The target is a bacterial plasmid stabilization protein.

Target sequence: MTRRTRRATKDLEQLPDVLLAKAEALIERLQTEPALGKKLKGRLEGKRSLRLGRTHRIIYCVDPLVVLTIVPRKDAYR

Starting binder sequence: MKLTASDVSLSEKPKKPEVTVLRRRVKGPDLTTVVPNRKGRLYFFLLLRDPRGDVEVLLSKRIRASEGERAVERILRELDRKFERAARRLLRQ

All structures here are models, and every effect on binding is an estimate from them that no experiment has tested.

We begin with F45→Y in the binder's third strand, and computed binding goes down sharply. The phenylalanine rests against target D17, V18 and A21. Tyrosine adds only a hydroxyl, yet the variant has no reliable placement on the target, so there are no new contacts to explain the drop. The starting sequence remains the working design.

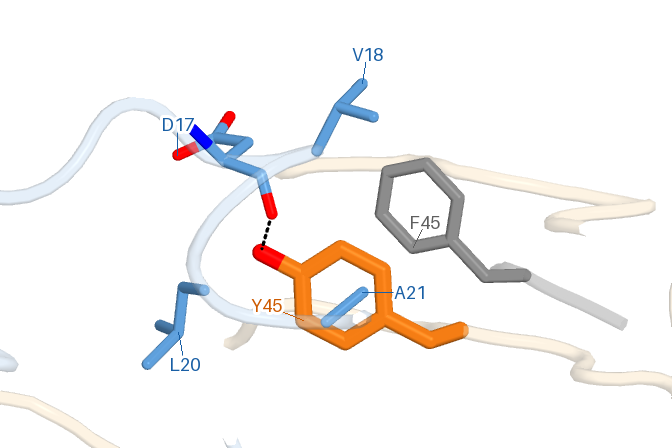
F45→Y is shown with the old side chain in gray, the new one in orange and target D17, V18, L20 and A21 in blue. Each close-up shows one of several predicted models, with close polar atoms joined by dashes; the description keeps to bonds found in a majority of the models.

L47→G, on the same strand, has a strongly negative predicted effect. The leucine covers target A21, whereas the glycine variant finds no convincing pose. Glycine removes a nonpolar contact and makes a strand more flexible, and either could contribute. L47 stays.

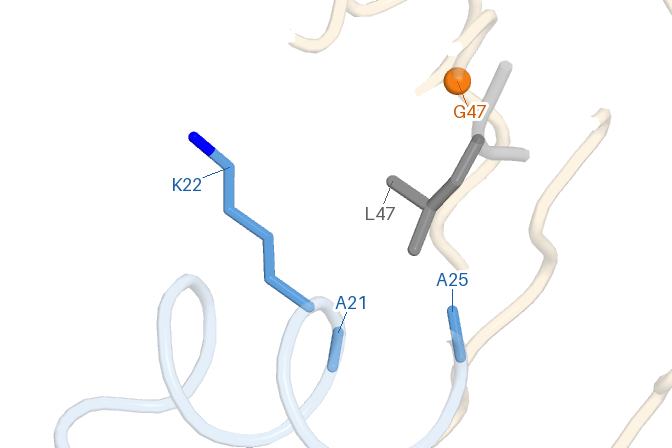
L47→G is overlaid on the earlier pose, beside target A21, K22 and A25.

With R23→A in the first strand, computed binding falls steeply. The arginine lies along target E28 and R29 and hydrogen-bonds to target T32, though it also brings its positive charge near that of R29. The alanine variant cannot be placed with confidence. Losing those contacts may be more than this particular design can absorb, and the swap is dropped.

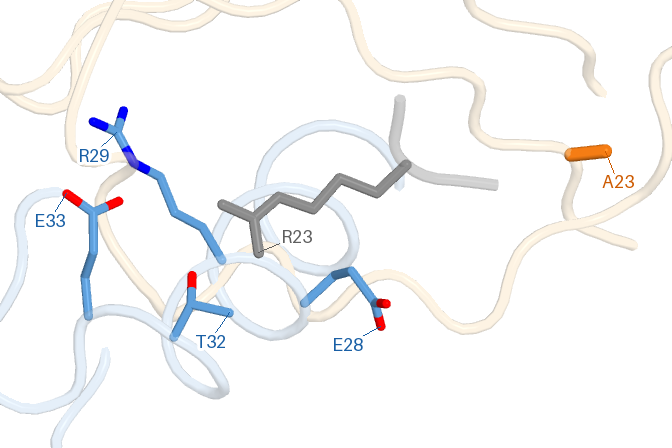
R23→A is overlaid on the earlier pose, near target E28, R29, T32 and E33.

The swap P36→I in the second strand sends computed binding up by a large margin. Proline reaches only target L20, while isoleucine spans D17, L20 and A21. A branched nonpolar residue probably both fills this patch better and suits a strand better than proline. Although binder R38 loses its hydrogen bond to the backbone of target L12, this variant becomes the working design.

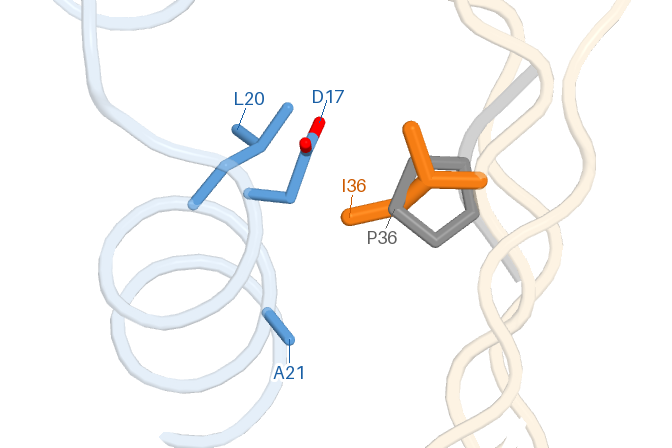
P36→I is drawn with target D17, L20 and A21.

For R38→I, further along that strand, the predicted effect is strongly negative. The arginine donates hydrogen bonds to the target backbone at E13 and L15 and forms a salt bridge with target D17. Isoleucine can do neither, which may be why the variant has no dependable pose. R38 is retained.

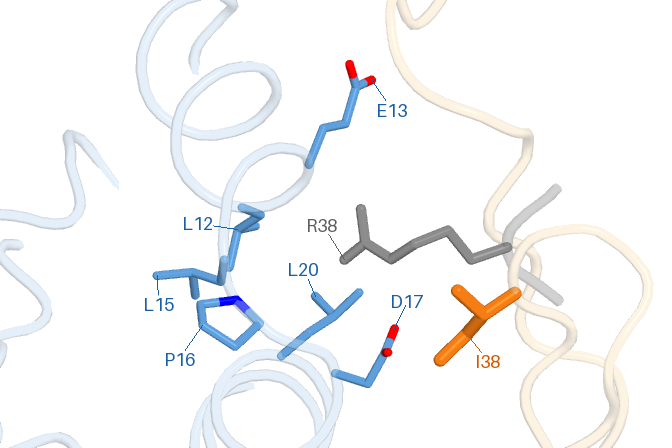
R38→I is overlaid on the earlier pose, among target residues including E13, L15 and D17.

Computed binding goes up with R23→S/Y43→A. Serine only grazes target E28 and R29, giving up the hydrogen bond to target T32 but removing a positive charge beside R29. In the third strand, alanine still touches target D17 as tyrosine did. Elsewhere, binder R25 and R62 gain salt bridges to target E33 and D17, respectively, and binder R49 meets target L26. Less charge repulsion may help, but neither swap can be credited alone. Both enter the working design, so R23 is dispensable in this setting.

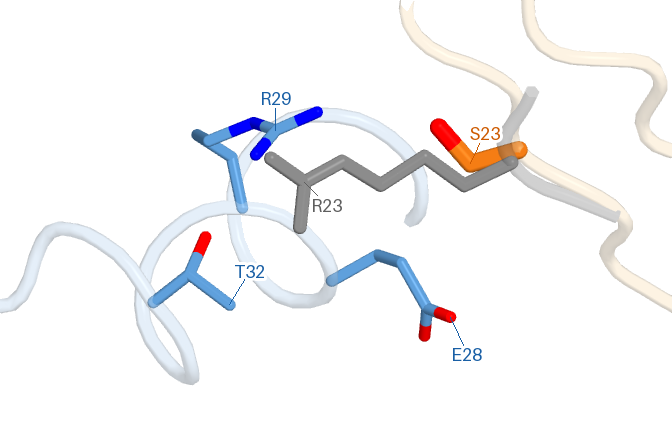
R23→S appears beside target E28, R29 and T32.

R49→V in the third strand has a positive predicted effect. The arginine contacts target L26 and R29 and pairs with target E33, whereas valine merely brushes A25, L26 and R29. Around it, binder R25 trades its salt bridge with target E33 for a hydrogen bond to target T32, the backbone of binder G28 bonds to target R29, and binder V34 meets target E24. Binder V55 loses a backbone hydrogen bond to target K22. Removing a like charge near R29 plausibly outweighs the losses, and V49 is carried forward.

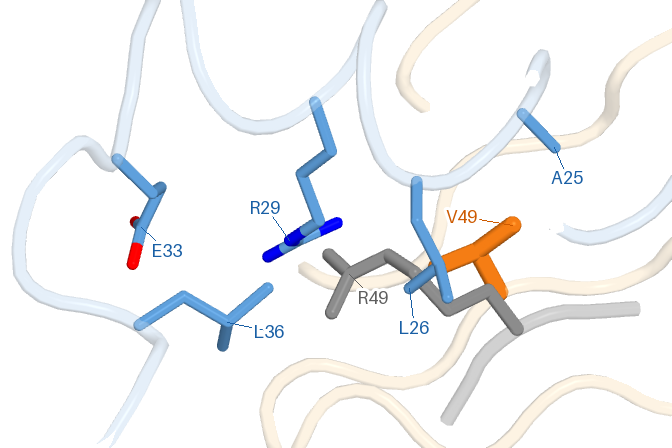
R49→V is shown with target A25, L26, R29, E33 and L36.

I36→M leaves computed binding about where it was. Methionine covers the same target residues, D17, L20 and A21, suggesting that either nonpolar side chain can fill the patch. Binder R38 gains contact with target L20, and binder K16 loses contact with target E13. The working design keeps isoleucine.

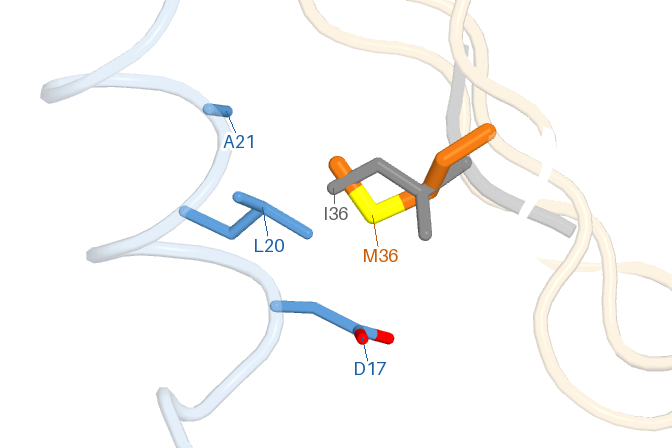
I36→M is drawn against target D17, L20 and A21.

The predicted effect of F45→Y/E73→D is neutral. Tyrosine preserves the ring's contacts with target D17, V18 and A21 and adds a hydrogen bond to the V18 backbone. Position 73, in the binder's helix, has no lasting contact with the target as either acid. Neither swap is kept.

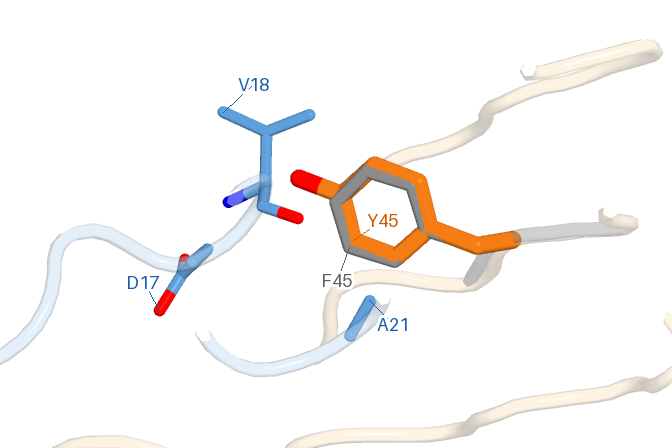
F45→Y, from the paired swap, appears with target D17, V18 and A21.

F45→Y alone also makes little difference to computed binding. The ring contacts and added hydrogen bond are the same, and the bond may simply repay the cost of taking a hydroxyl out of water. Recall that this swap is very damaging in the starting design. Perhaps the improved interface tolerates a change that the original cannot, so a swap has to be judged in its context. F45 remains.

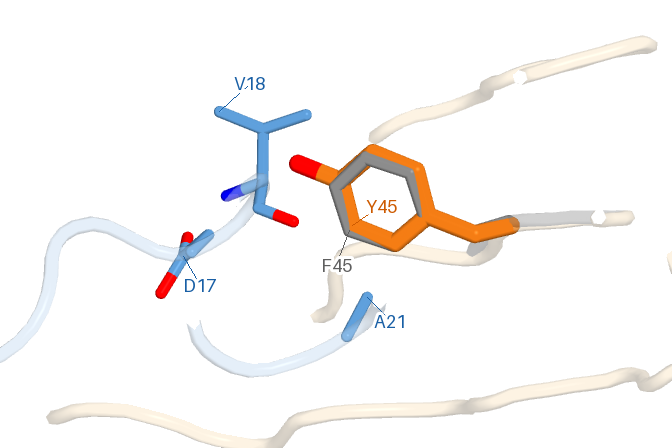
The single swap F45→Y appears with target D17, V18 and A21.

When G28→S is made in a binder loop, computed binding goes down. Glycine's backbone hydrogen bond to target R29 disappears, and serine hardly reaches that residue. R29 instead contacts binder V49 and bonds to the backbone at binder V49 and D50, an arrangement that apparently does not compensate. Glycine stays.

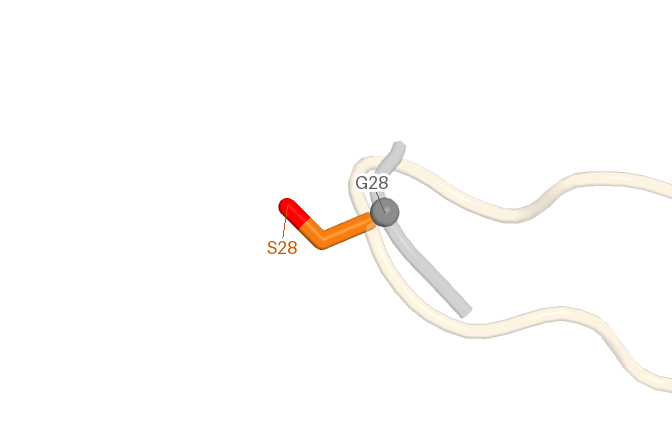
G28→S is shown with no target residue near enough to draw.

For V49→K, the predicted effect is negative. Lysine reaches further than valine, lying against target L26 and R29 and forming a salt bridge with E33, much as arginine did. Binder S23 and V55 gain hydrogen bonds to target E28 and K22, respectively, but binder V21 leaves target E24 and E28, and binder R25 loses its bond to target T32. Both positive residues at 49 fare worse than valine, which points to repulsion from R29. V49 is retained.

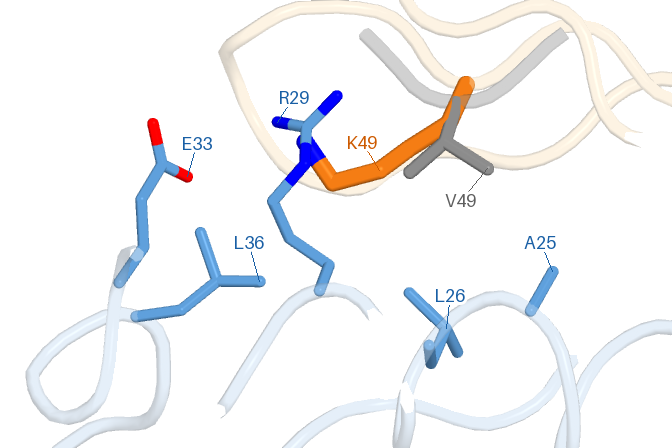
V49→K is drawn with target A25, L26, R29, E33 and L36.

Computed binding holds steady with G28→D. Aspartate keeps the backbone hydrogen bond to target R29, and the backbone of binder V49 adds another. Position 28 can therefore accept a side chain, and the contrast with serine suggests that preserving its bond matters more than having glycine. The swap is not adopted.

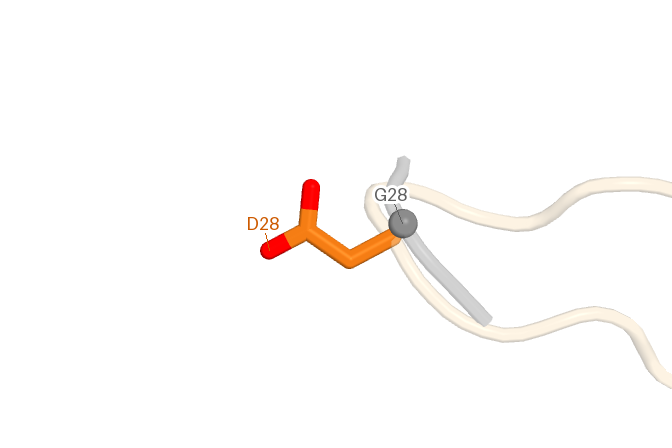
G28→D is shown without target residues, as none lies close enough.

V55→Y, in the fourth strand, brings computed binding down. Valine sits against both K22 and L26 of the target, while tyrosine keeps only K22, and neighboring binder D54 loses its salt bridge to target R51. The ring may be too bulky for this spot, and valine stays.

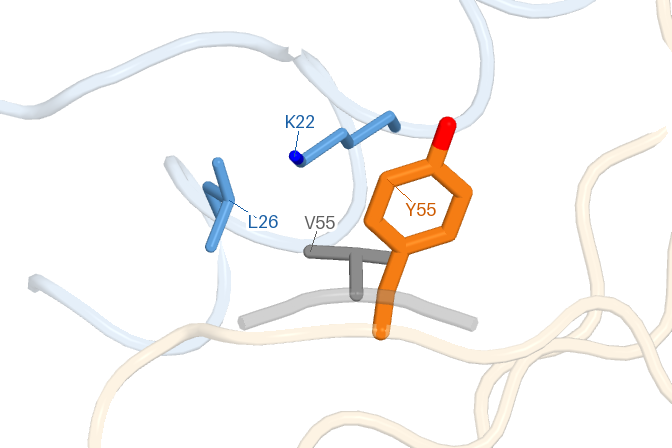
V55→Y appears beside target K22 and L26.

K16→G/I75→V has no appreciable predicted effect. Glycine gives up the loop lysine's contact with target E13, while binder P17 gains one with target L20. Position 75 in the binder's helix makes no steady target contact before or after. The lysine contact seems expendable, at least in this pair, and the working design is unchanged.

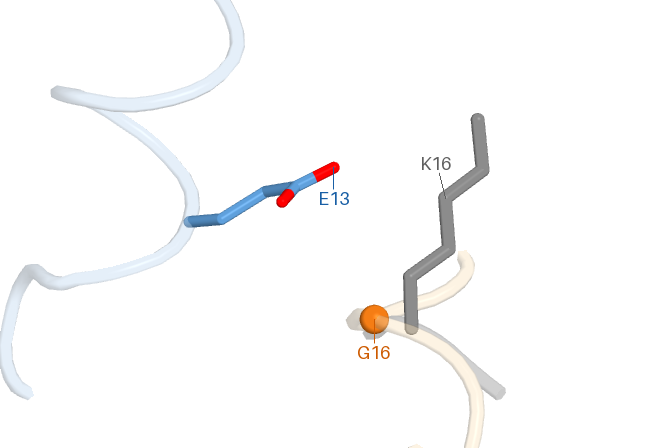
K16→G is drawn with target E13.

With S23→R/F45→V, computed binding stays roughly level. Where serine skims target E28, arginine lies against target E28, R29 and T32, hydrogen-bonding to T32 and the E28 backbone but returning a positive charge near R29. Valine at 45 keeps target A21 and loses D17 and V18. Binder L47 and V49 gain contacts, while binder V21, R25 and G28 lose some. Gains and losses may cancel, or both swaps may be mild, and the pair cannot tell us which. Neither is kept.

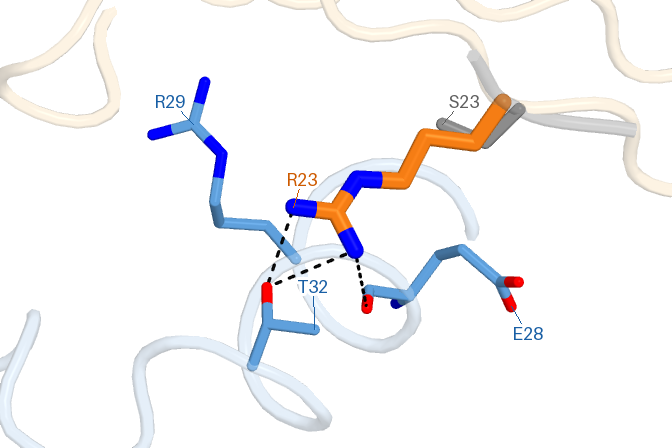
S23→R is shown with target E28, R29 and T32.

D54→N in the fourth strand is neutral in its predicted effect. The salt bridge to target R51 becomes a hydrogen bond, so an uncharged polar partner appears sufficient here. The working design keeps aspartate.

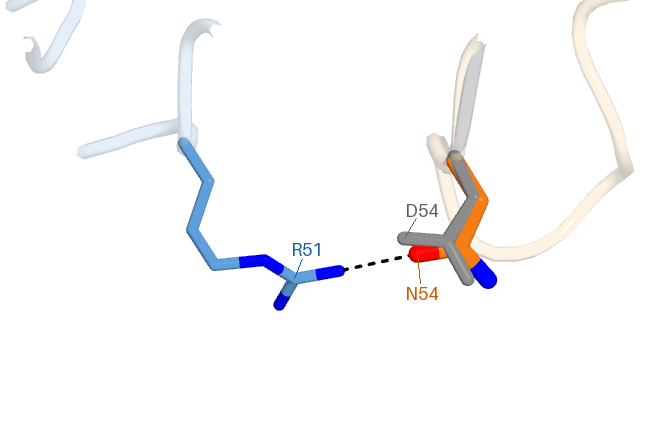
D54→N appears next to target R51.

The best design overall carries R23→S/P36→I/Y43→A/R49→V, with a confidently modeled interface and computed binding far above that of the start.

Final binder sequence: MKLTASDVSLSEKPKKPEVTVLSRRVKGPDLTTVVINRKGRLAFFLLLVDPRGDVEVLLSKRIRASEGERAVERILRELDRKFERAARRLLRQ

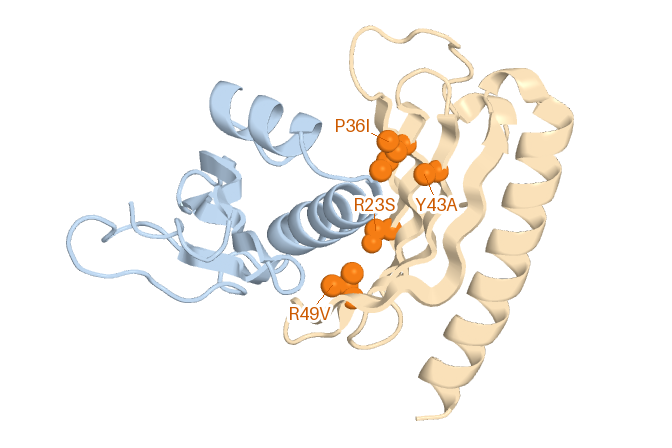
The whole final complex shows the target in pale blue, the binder in pale orange and the side chains that differ from the start as orange spheres.

The predictions favor a binder that lays nonpolar strand residues across the target's helical surface from D17 to L26. Binder position 36 does well with isoleucine or methionine, 47 with leucine and 55 with a compact valine, while V19, V21 and V34 line the surface around target E24. Phenylalanine is the dependable choice at binder 45, where tolerance of other residues depends on context. Among the polar contacts, the models favor arginine at 38 to engage target D17 and the nearby backbone, a backbone hydrogen bond from 28 to target R29, and aspartate or asparagine at 54 facing target R51.

Near target R29, the predictions favor a small uncharged residue at binder 49, and serine at 23 does well together with alanine at 43. They argue against proline at 36, isoleucine at 38, glycine at 47, serine at 28 and tyrosine at 55, and against a positive charge at 49 even when it brings a salt bridge.